# Designing an antibody Fv against an Acinetobacter Arm DNA-binding domain

A phenylalanine in a loop near the end of the target chain is the landmark of this site, with heavy-chain side chains gathered around it. The target is an Arm DNA-binding domain-containing protein from Acinetobacter, possibly just one domain of it. Beyond that loop, the site takes in a helix and strands bearing both charged and hydrophobic residues.

Target sequence: MSLTEIKVRQAHCKEKTCFLSDEDGLSLKIEPNGRKSWSYRYTDPKTKKRRRIQLGLYPDLSLKKARQVRDDFRDNNFCFEKET

Starting Fv: VH: QVQLQQSDAELVKPGASVKISCKASGYNSTKANMHWVKQKPEQGLEWIGYINIKKGTAKYNEKFKGKATLTADKSSSTAYMQLNSLTSEDSAVYFCKMNSYDYWGQGTTLTVSS VL: DIVMTQSQKFMSTSLGNRVSVTCKASQNVDFMVAWFQQKPGQSPKTLIYSASNAASGVPDRFTGSGSGTDFTLTINNVQSEDLAEYFCQQYLFKPETFGGGTKLEIK

Computed backbone of the complex, before any changes:
Amino acid sequence: MSLTEIKVRQAHCKEKTCFLSDEDGLSLKIEPNGRKSWSYRYTDPKTKKRRRIQLGLYPDLSLKKARQVRDDFRDNNFCFEKET
Amino acid sequence: QVQLQQSDAELVKPGASVKISCKASGYNSTKANMHWVKQKPEQGLEWIGYINIKKGTAKYNEKFKGKATLTADKSSSTAYMQLNSLTSEDSAVYFCKMNSYDYWGQGTTLTVSS
Amino acid sequence: DIVMTQSQKFMSTSLGNRVSVTCKASQNVDFMVAWFQQKPGQSPKTLIYSASNAASGVPDRFTGSGSGTDFTLTINNVQSEDLAEYFCQQYLFKPETFGGGTKLEIK
């Protein structure tokens, strides 16, 4: 299920945009023109809605760096529960 | 609601160390991170790092590695920041802050003076 | 490190006016921007998170907008208690970084 550097480099989608999953909400978005970018999905702790953010383009943002950004965001994506 | 109470202002000599505390009350989460921020008028706000109070794991801005050491006492919900080898450049107001954008402490003024 | 630029260091306005404070990131930070208010002698207070979400207890006259690199805090119907410094922060990438601040004066 986890991505590798080789899999990221060699990934291709023919007809329409596809996603290759890593772990913990990180995926590689691949467009038919060959453009690759990192996508991260998470649950907003205040609204409880699923959200998606774009972390940057491959190879400018490597698999290792994209994972670091995901982990840093996960460490800080927390809100206190409402006090009732 | 969450309240962050920091320790009192400090006046210290160059070369000394200081330990600033930040006690959190009104929160109930194992995932909370206590962040530390330095404020100087001419240099603005600088992020120092954070510590997870329950786990004791910390992450630092590279600029502050060796200068700052973050610790926590989970039983008292208190985070600490120790600043070492103090110089006049360390004179600032230091804030604790719960997570990236939640609550701020009242600030602790550190004055390093000969 | 990502630079957050607030091009206006000072702004002056009158009660009841609308004012906009801008913040520009040196690279894409998506929606991960917060806005803080700091009154003289006080600690910062969070106004906006995720670019446009008001924090609890923040008056409706404070709104945030933008995404990517360009962000705006808008204060409608400026009140006397809005005399403060306002700064943005990005929190997508580490180290987290802050804008230089914009001081709002009220005539």

None of these antibodies has been made or assayed, and all structures and binding effects are computed predictions.

Each mutant is compared with the reference, the best design so far, and its substitutions are carried forward only if it becomes the new reference. Numbering runs sequentially along each chain and follows no antibody scheme. Antibody residues are labelled heavy-chain or light-chain, and all others belong to the target.

## The hydrophobic patch and the target's loops

Q: Light-chain M32, in CDR-L1, rests against F73 of the target helix. What does M32→I do?

A: It is computed to be strongly favorable, and the mutant becomes the reference. Isoleucine keeps F73 and also reaches target I53, while the heavy chain gains contacts with target N76. The branched side chain probably fits well between strand and helix.

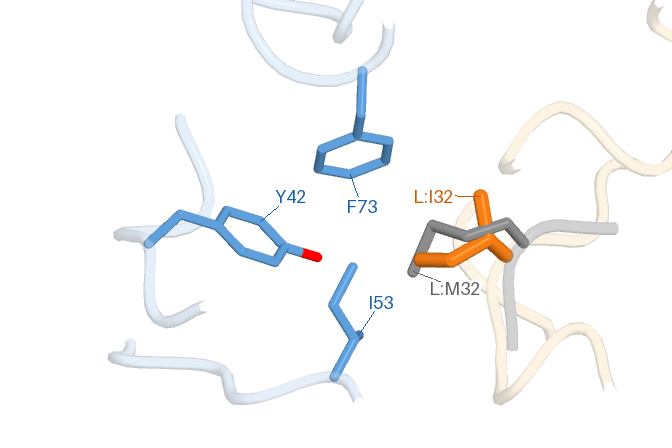
Light-chain M32→I beside target Y42, I53 and F73, with the old side chain gray, the new one orange and target residues blue. Only one of the repeated predictions is pictured each time, with dashes for its possible hydrogen bonds; a bond that most other predictions lack is treated as absent in the text.

Q: Heavy-chain N99, in CDR-H3, lies against target N76, F78 and F80 and hydrogen-bonds to the F78 backbone. How does N99→R fare?

A: This mutant is computed to be strongly unfavorable. The pose shifts, and arginine only grazes the target from N76 to F80, without the hydrogen bond. A long, charged side chain seems hard to accommodate here.

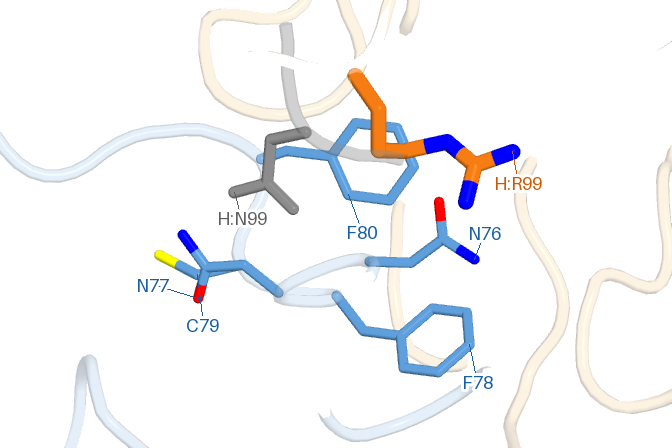
Heavy-chain N99→R beside target N76 through F80.

Q: Light-chain L92, in CDR-L3, touches target F73. What follows from L92→N?

A: The effect is computed to be strongly unfavorable, and the antibody can no longer be placed reliably on the target. Asparagine is close to leucine in size, so its polarity is the likely problem on this hydrophobic surface.

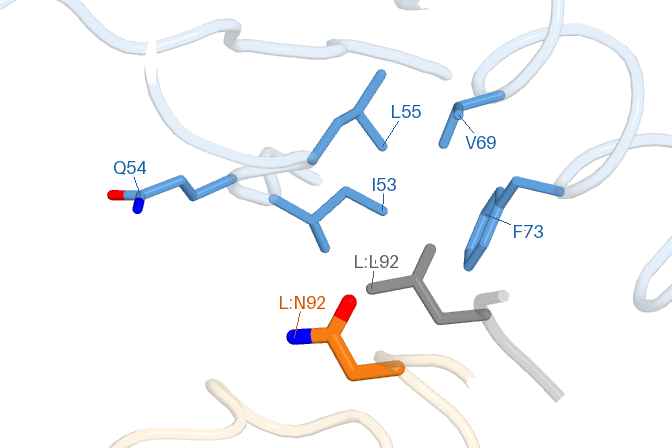
Light-chain L92→N with target I53, L55, V69 and F73.

Q: Light-chain Y49, a framework residue, hydrogen-bonds to target D44 and leans on K46. What happens with Y49→G?

A: Removing the side chain is computed to be unfavorable. Glycine makes no lasting contact, and heavy-chain contacts with target N76 are also lost. The ring may help support the wider interface.

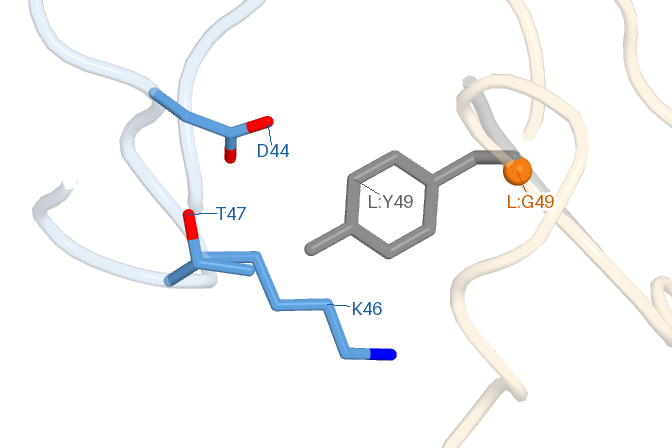
Light-chain Y49→G near target D44, K46 and T47.

## CDR-L3 and the helix

Q: Light-chain E96, in CDR-L3, has no consistent contact with the target. Does E96→Y matter?

A: It is computed to be favorable and joins the reference. Tyrosine only brushes target D72 and N76, but light-chain K94 gains a salt bridge to D72 and light-chain L92 reaches target I53. Some packing against N76 and F73 is lost. Removing a negative charge near D72 may matter as much as adding the ring.

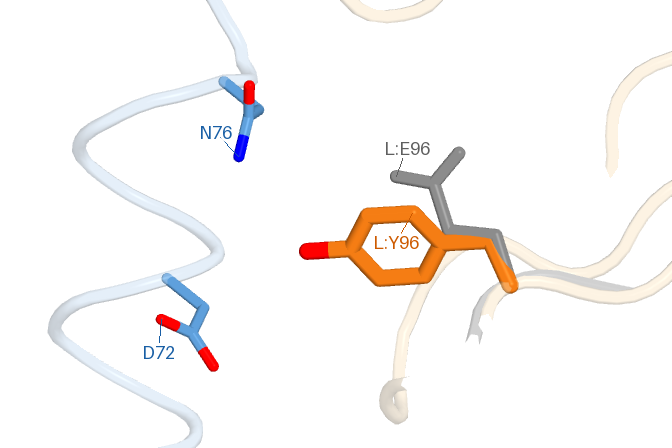
Light-chain E96→Y near target D72 and N76.

Q: Light-chain Y91, in the same loop, makes glancing contact with target F73. What about Y91→Q?

A: The mutant is computed to be neutral, so the reference stands. Glutamine has no stable partner, while the heavy chain gains contacts with target D72, D75 and N77. This ring appears dispensable.

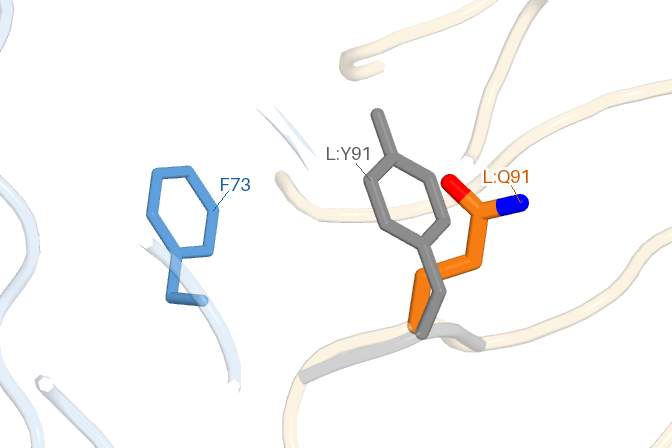
Light-chain Y91→Q near target F73.

Q: Light-chain K94 lies along target D72 and forms a salt bridge with it. How does K94→L compare?

A: It is computed to be neutral and is not kept. Leucine still touches D72, although the salt bridge goes and light-chain L92 leaves target I53. The charge pair probably adds little, as is common where water competes for both partners.

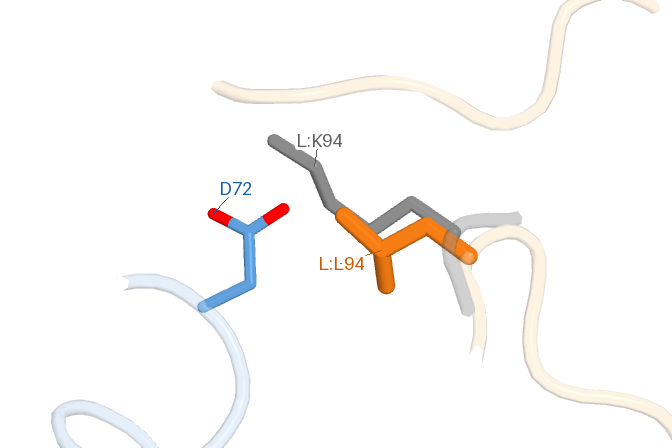
Light-chain K94→L beside target D72.

## The strands and their surroundings

Q: Light-chain I32 spans target I53 and F73. What does its isomer do in I32→L?

A: The swap is computed to be unfavorable. Leucine touches the same residues, so the local contacts do not explain the result. Elsewhere, light-chain S56 loses a hydrogen bond to target K46 and heavy-chain Y50 meets target D75. Isoleucine's branching close to the backbone may give the better fit.

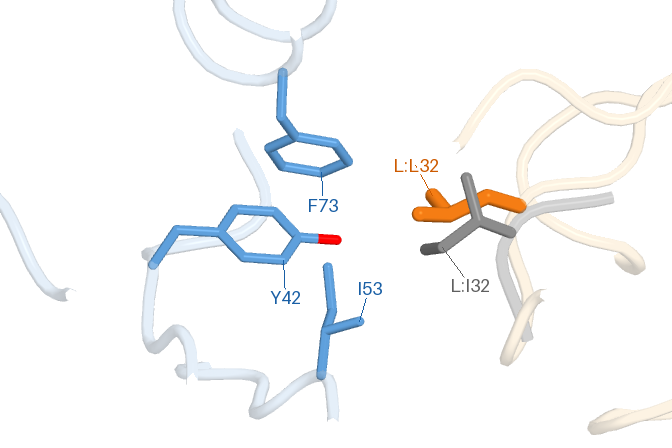
Light-chain I32→L beside target Y42, I53 and F73.

Q: Heavy-chain N28, in CDR-H1, has no regular partner. Light-chain F31, in CDR-L1, covers target Y42, R51, R52 and I53, and light-chain K94 pairs with target D72. What comes of heavy-chain N28→T + light-chain F31→I + light-chain K94→L?

A: Together they are computed to be neutral, and none is kept. Threonine stays clear of the target, isoleucine retains R51 and I53, and leucine touches D72 without a salt bridge. The phenylalanine's wider reach seems unnecessary, though offsetting effects are possible.

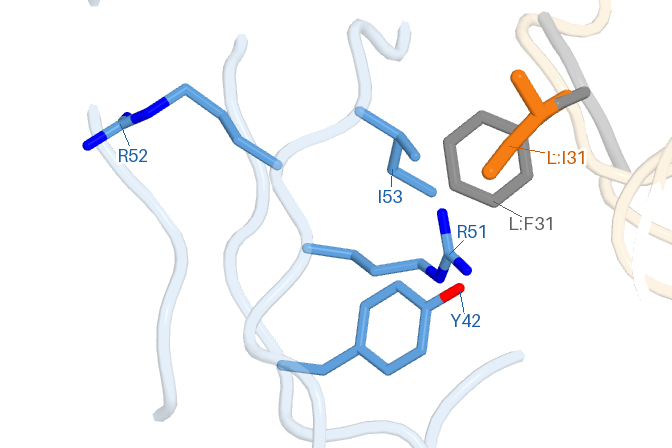
Light-chain F31→I beside target Y42, R51, R52 and I53.

Q: In the current reference, light-chain Y49 still leans on target K46. What does Y49→A do?

A: Alanine is computed to be unfavorable. It contacts target F78 and F80 in place of K46, and heavy-chain N33 loses its hydrogen bond to target N76. As with glycine, a small residue seems unable to supply the ring's support.

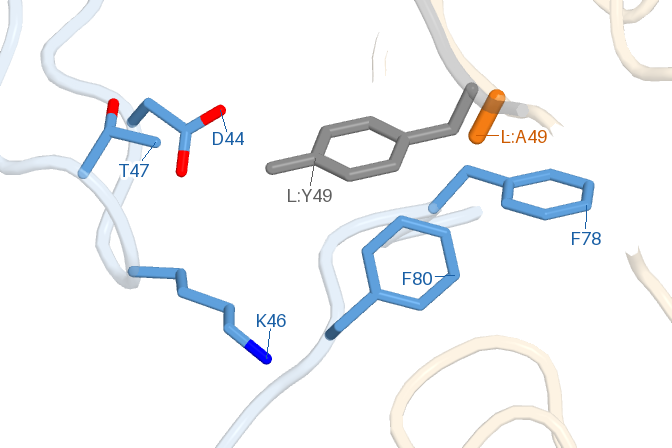
Light-chain Y49→A with target D44, K46, T47, F78 and F80.

Q: Light-chain D30, in CDR-L1, sits against target I53 and hydrogen-bonds to the Q54 backbone. How does D30→I turn out?

A: It is computed to be strongly unfavorable. Isoleucine touches target L55 instead, neighboring CDR-L1 contacts with Y42 and I53 disappear, and heavy-chain K59 loses its salt bridge to target D72. The hydrogen bond, which an isoleucine side chain cannot make, probably holds the loop in register with the strand.

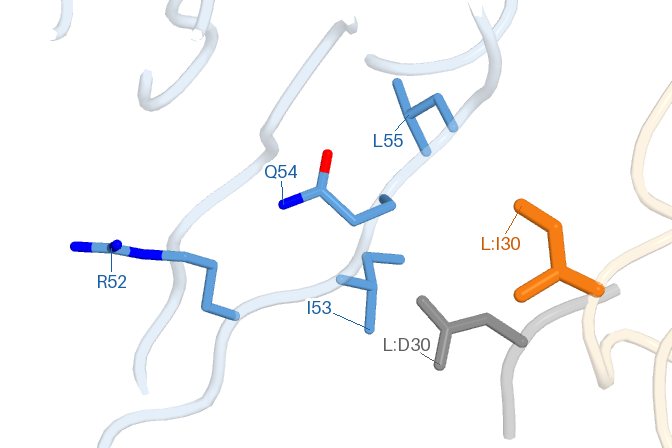
Light-chain D30→I beside target R52 through L55.

Q: Light-chain L92 now nestles against target I53 and V69. What is the effect of L92→W?

A: Tryptophan is computed to be strongly unfavorable, leaving no trustworthy model of the complex. It is probably too bulky. Taken with the asparagine mutant, this suggests that the position needs both hydrophobicity and moderate size.

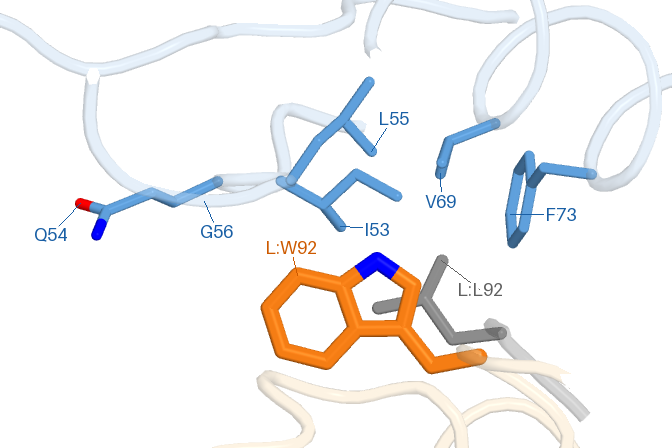
Light-chain L92→W with target I53, L55, V69 and F73.

Q: Heavy-chain K54, in CDR-H2, has no lasting target contact. Light-chain F31 covers target Y42 and R51 through I53, and light-chain N53, in CDR-L2, skims target D44, T47 and R51. What about heavy-chain K54→N + light-chain F31→I + light-chain N53→D?

A: The combination is computed to be favorable, and all three enter the reference. The new aspartate forms salt bridges with target K49 and R51, despite the like charge of D44 nearby. Isoleucine keeps R51 and I53, and the new asparagine has no regular partner. Heavy-chain N99 also gains target F78, and light-chain F93 gains target L55. The salt bridges are a plausible cause, but no substitution is tested alone.

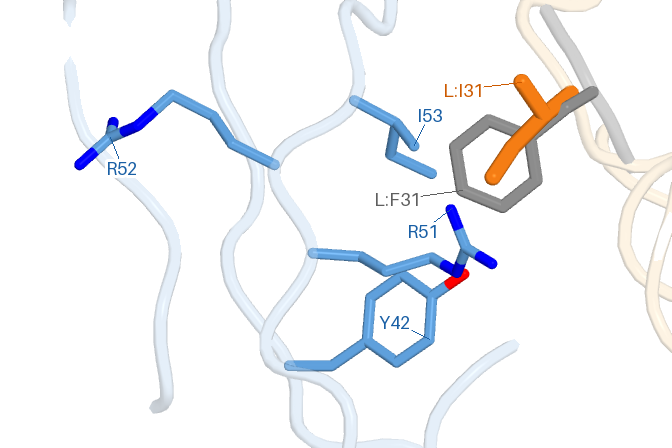
Light-chain F31→I, one of this mutant's substitutions, with target Y42, R51, R52 and I53.

## The heavy-chain loops and the charged patch

Q: Heavy-chain N33, in CDR-H1, hydrogen-bonds to target N76 and the D75 backbone. Light-chain Y49 meets target K46, and light-chain F93, in CDR-L3, covers target L55 and V69. How does heavy-chain N33→P + light-chain Y49→F + light-chain F93→E fare?

A: This set is computed to be unfavorable. Proline touches target N76 and C79 without those hydrogen bonds, phenylalanine contacts K46 and T47, and glutamate scarcely reaches V69. Lost hydrogen bonds or a charge on the hydrophobic patch could be responsible, but the effects cannot be separated.

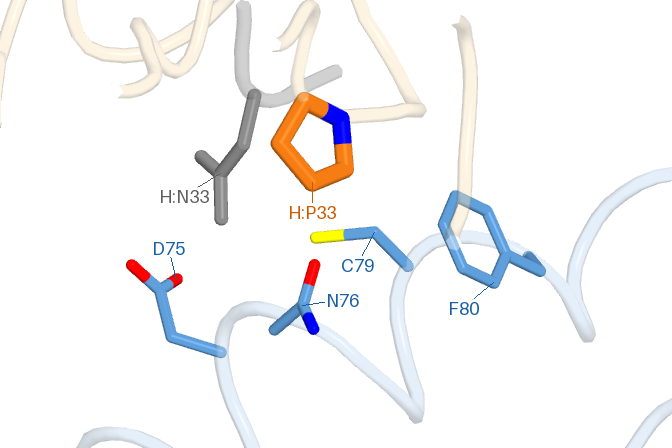
Heavy-chain N33→P with target D75, N76, C79 and F80.

Q: Heavy-chain S100, in CDR-H3, has no persistent target contact in this reference. What does S100→G change?

A: The result is computed to be neutral, and serine stays. Glycine lightly touches target N76 and C79. Heavy-chain N99 loses target F78 and light-chain Y49 loses target K46, which suggests that the tyrosine's value goes beyond that particular contact.

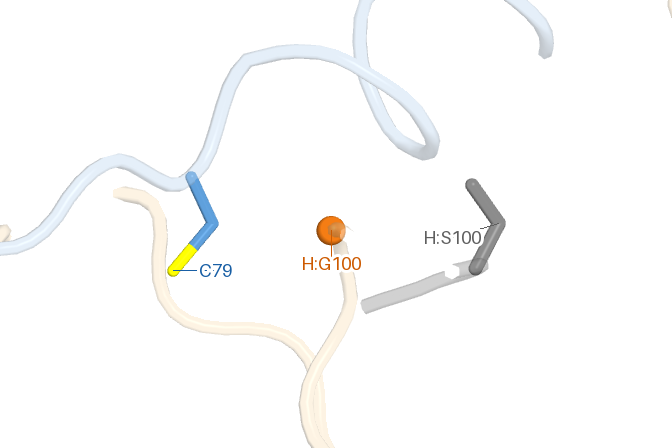
Heavy-chain S100→G near target C79, with the old binder superimposed on the new pose.

Q: Light-chain D53 pairs with target K49 and R51, close to D44. What happens with D53→E?

A: The longer acid is computed to be neutral and is not adopted. It remains near D44 and keeps the salt bridge to R51 but loses K49. Pairing with R51 may be sufficient.

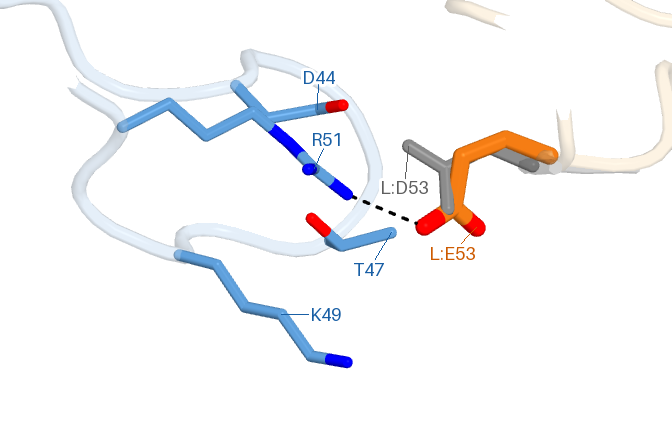
Light-chain D53→E with target D44, T47, K49 and R51.

Q: Heavy-chain I53, in CDR-H2, makes no regular contact with the target. Does I53→L make a difference?

A: It is computed to be neutral, leaving the reference unchanged. Leucine also stays away from the target, which probably explains the indifference.

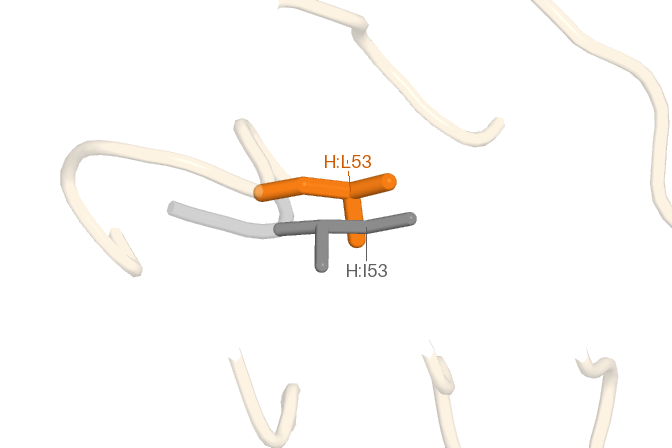
Heavy-chain I53→L, with no target residue near enough to draw.

Q: Heavy-chain N99 now rests on target F78 and F80. How does N99→T compare?

A: Threonine is computed to be neutral and is not kept. It only brushes target N76, while heavy-chain M98 loses target F80 and light-chain F93 loses target L55. The contacts do not explain why these losses are tolerated. The earlier arginine penalty more likely reflects bulk or charge than a strict need for asparagine.

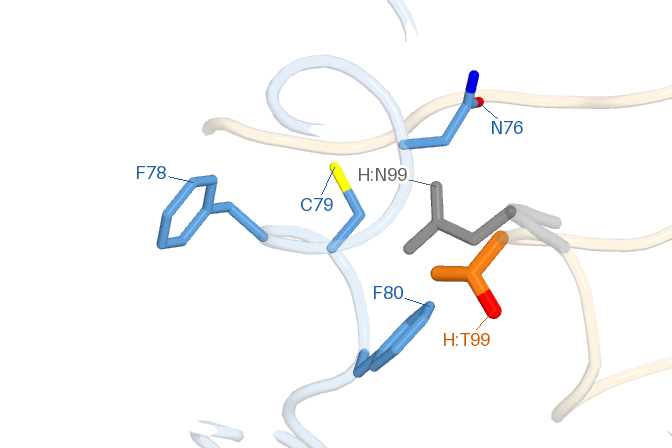
Heavy-chain N99→T with target N76, F78, C79 and F80.

## The whole interface

The best design carries heavy-chain K54→N together with light-chain F31→I + M32→I + N53→D + E96→Y. Relative to the start it is computed to be strongly favorable, and its interface is predicted with confidence.

Final Fv: VH: QVQLQQSDAELVKPGASVKISCKASGYNSTKANMHWVKQKPEQGLEWIGYININKGTAKYNEKFKGKATLTADKSSSTAYMQLNSLTSEDSAVYFCKMNSYDYWGQGTTLTVSS VL: DIVMTQSQKFMSTSLGNRVSVTCKASQNVDIIVAWFQQKPGQSPKTLIYSASDAASGVPDRFTGSGSGTDFTLTINNVQSEDLAEYFCQQYLFKPYTFGGGTKLEIK

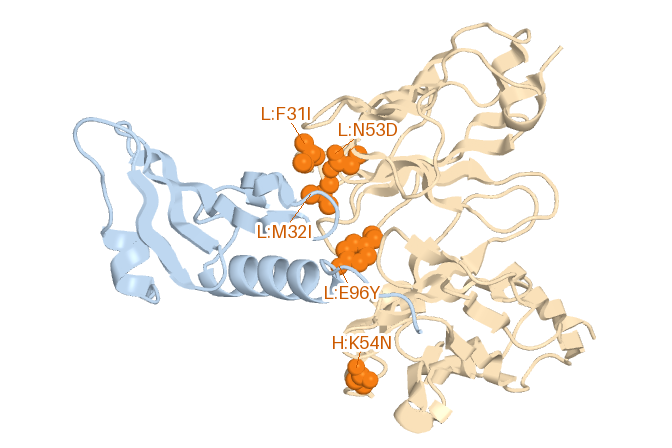
The final complex, with the target pale blue, the binder pale orange and side chains that differ from the start as orange spheres.

The predictions favor closely fitted hydrophobic side chains over target I53, L55, V69 and F73. Light-chain position 32 prefers isoleucine to methionine or leucine, and light-chain position 92 prefers leucine to polar asparagine or bulky tryptophan. Alongside these, the models favor light-chain D30 for its hydrogen bond to the target Q54 backbone, and light-chain Y49 over a small residue.

Near target D72, tyrosine is favored over glutamate at light-chain position 96, while the salt bridge from light-chain K94 appears optional. Either acid at light-chain position 53 can pair with target R51, although the predicted gain is seen only in combination.

On the heavy-chain side, the best model has heavy-chain N33 and H35 hydrogen-bonding to target N76, and heavy-chain Y27, M98, N99 and Y103 surrounding target F80. The predictions favor a compact residue at heavy-chain position 99. They argue against arginine there, against trading the light-chain D30 hydrogen bond for hydrophobic contact, and against crowding the hydrophobic patch or making its partners polar.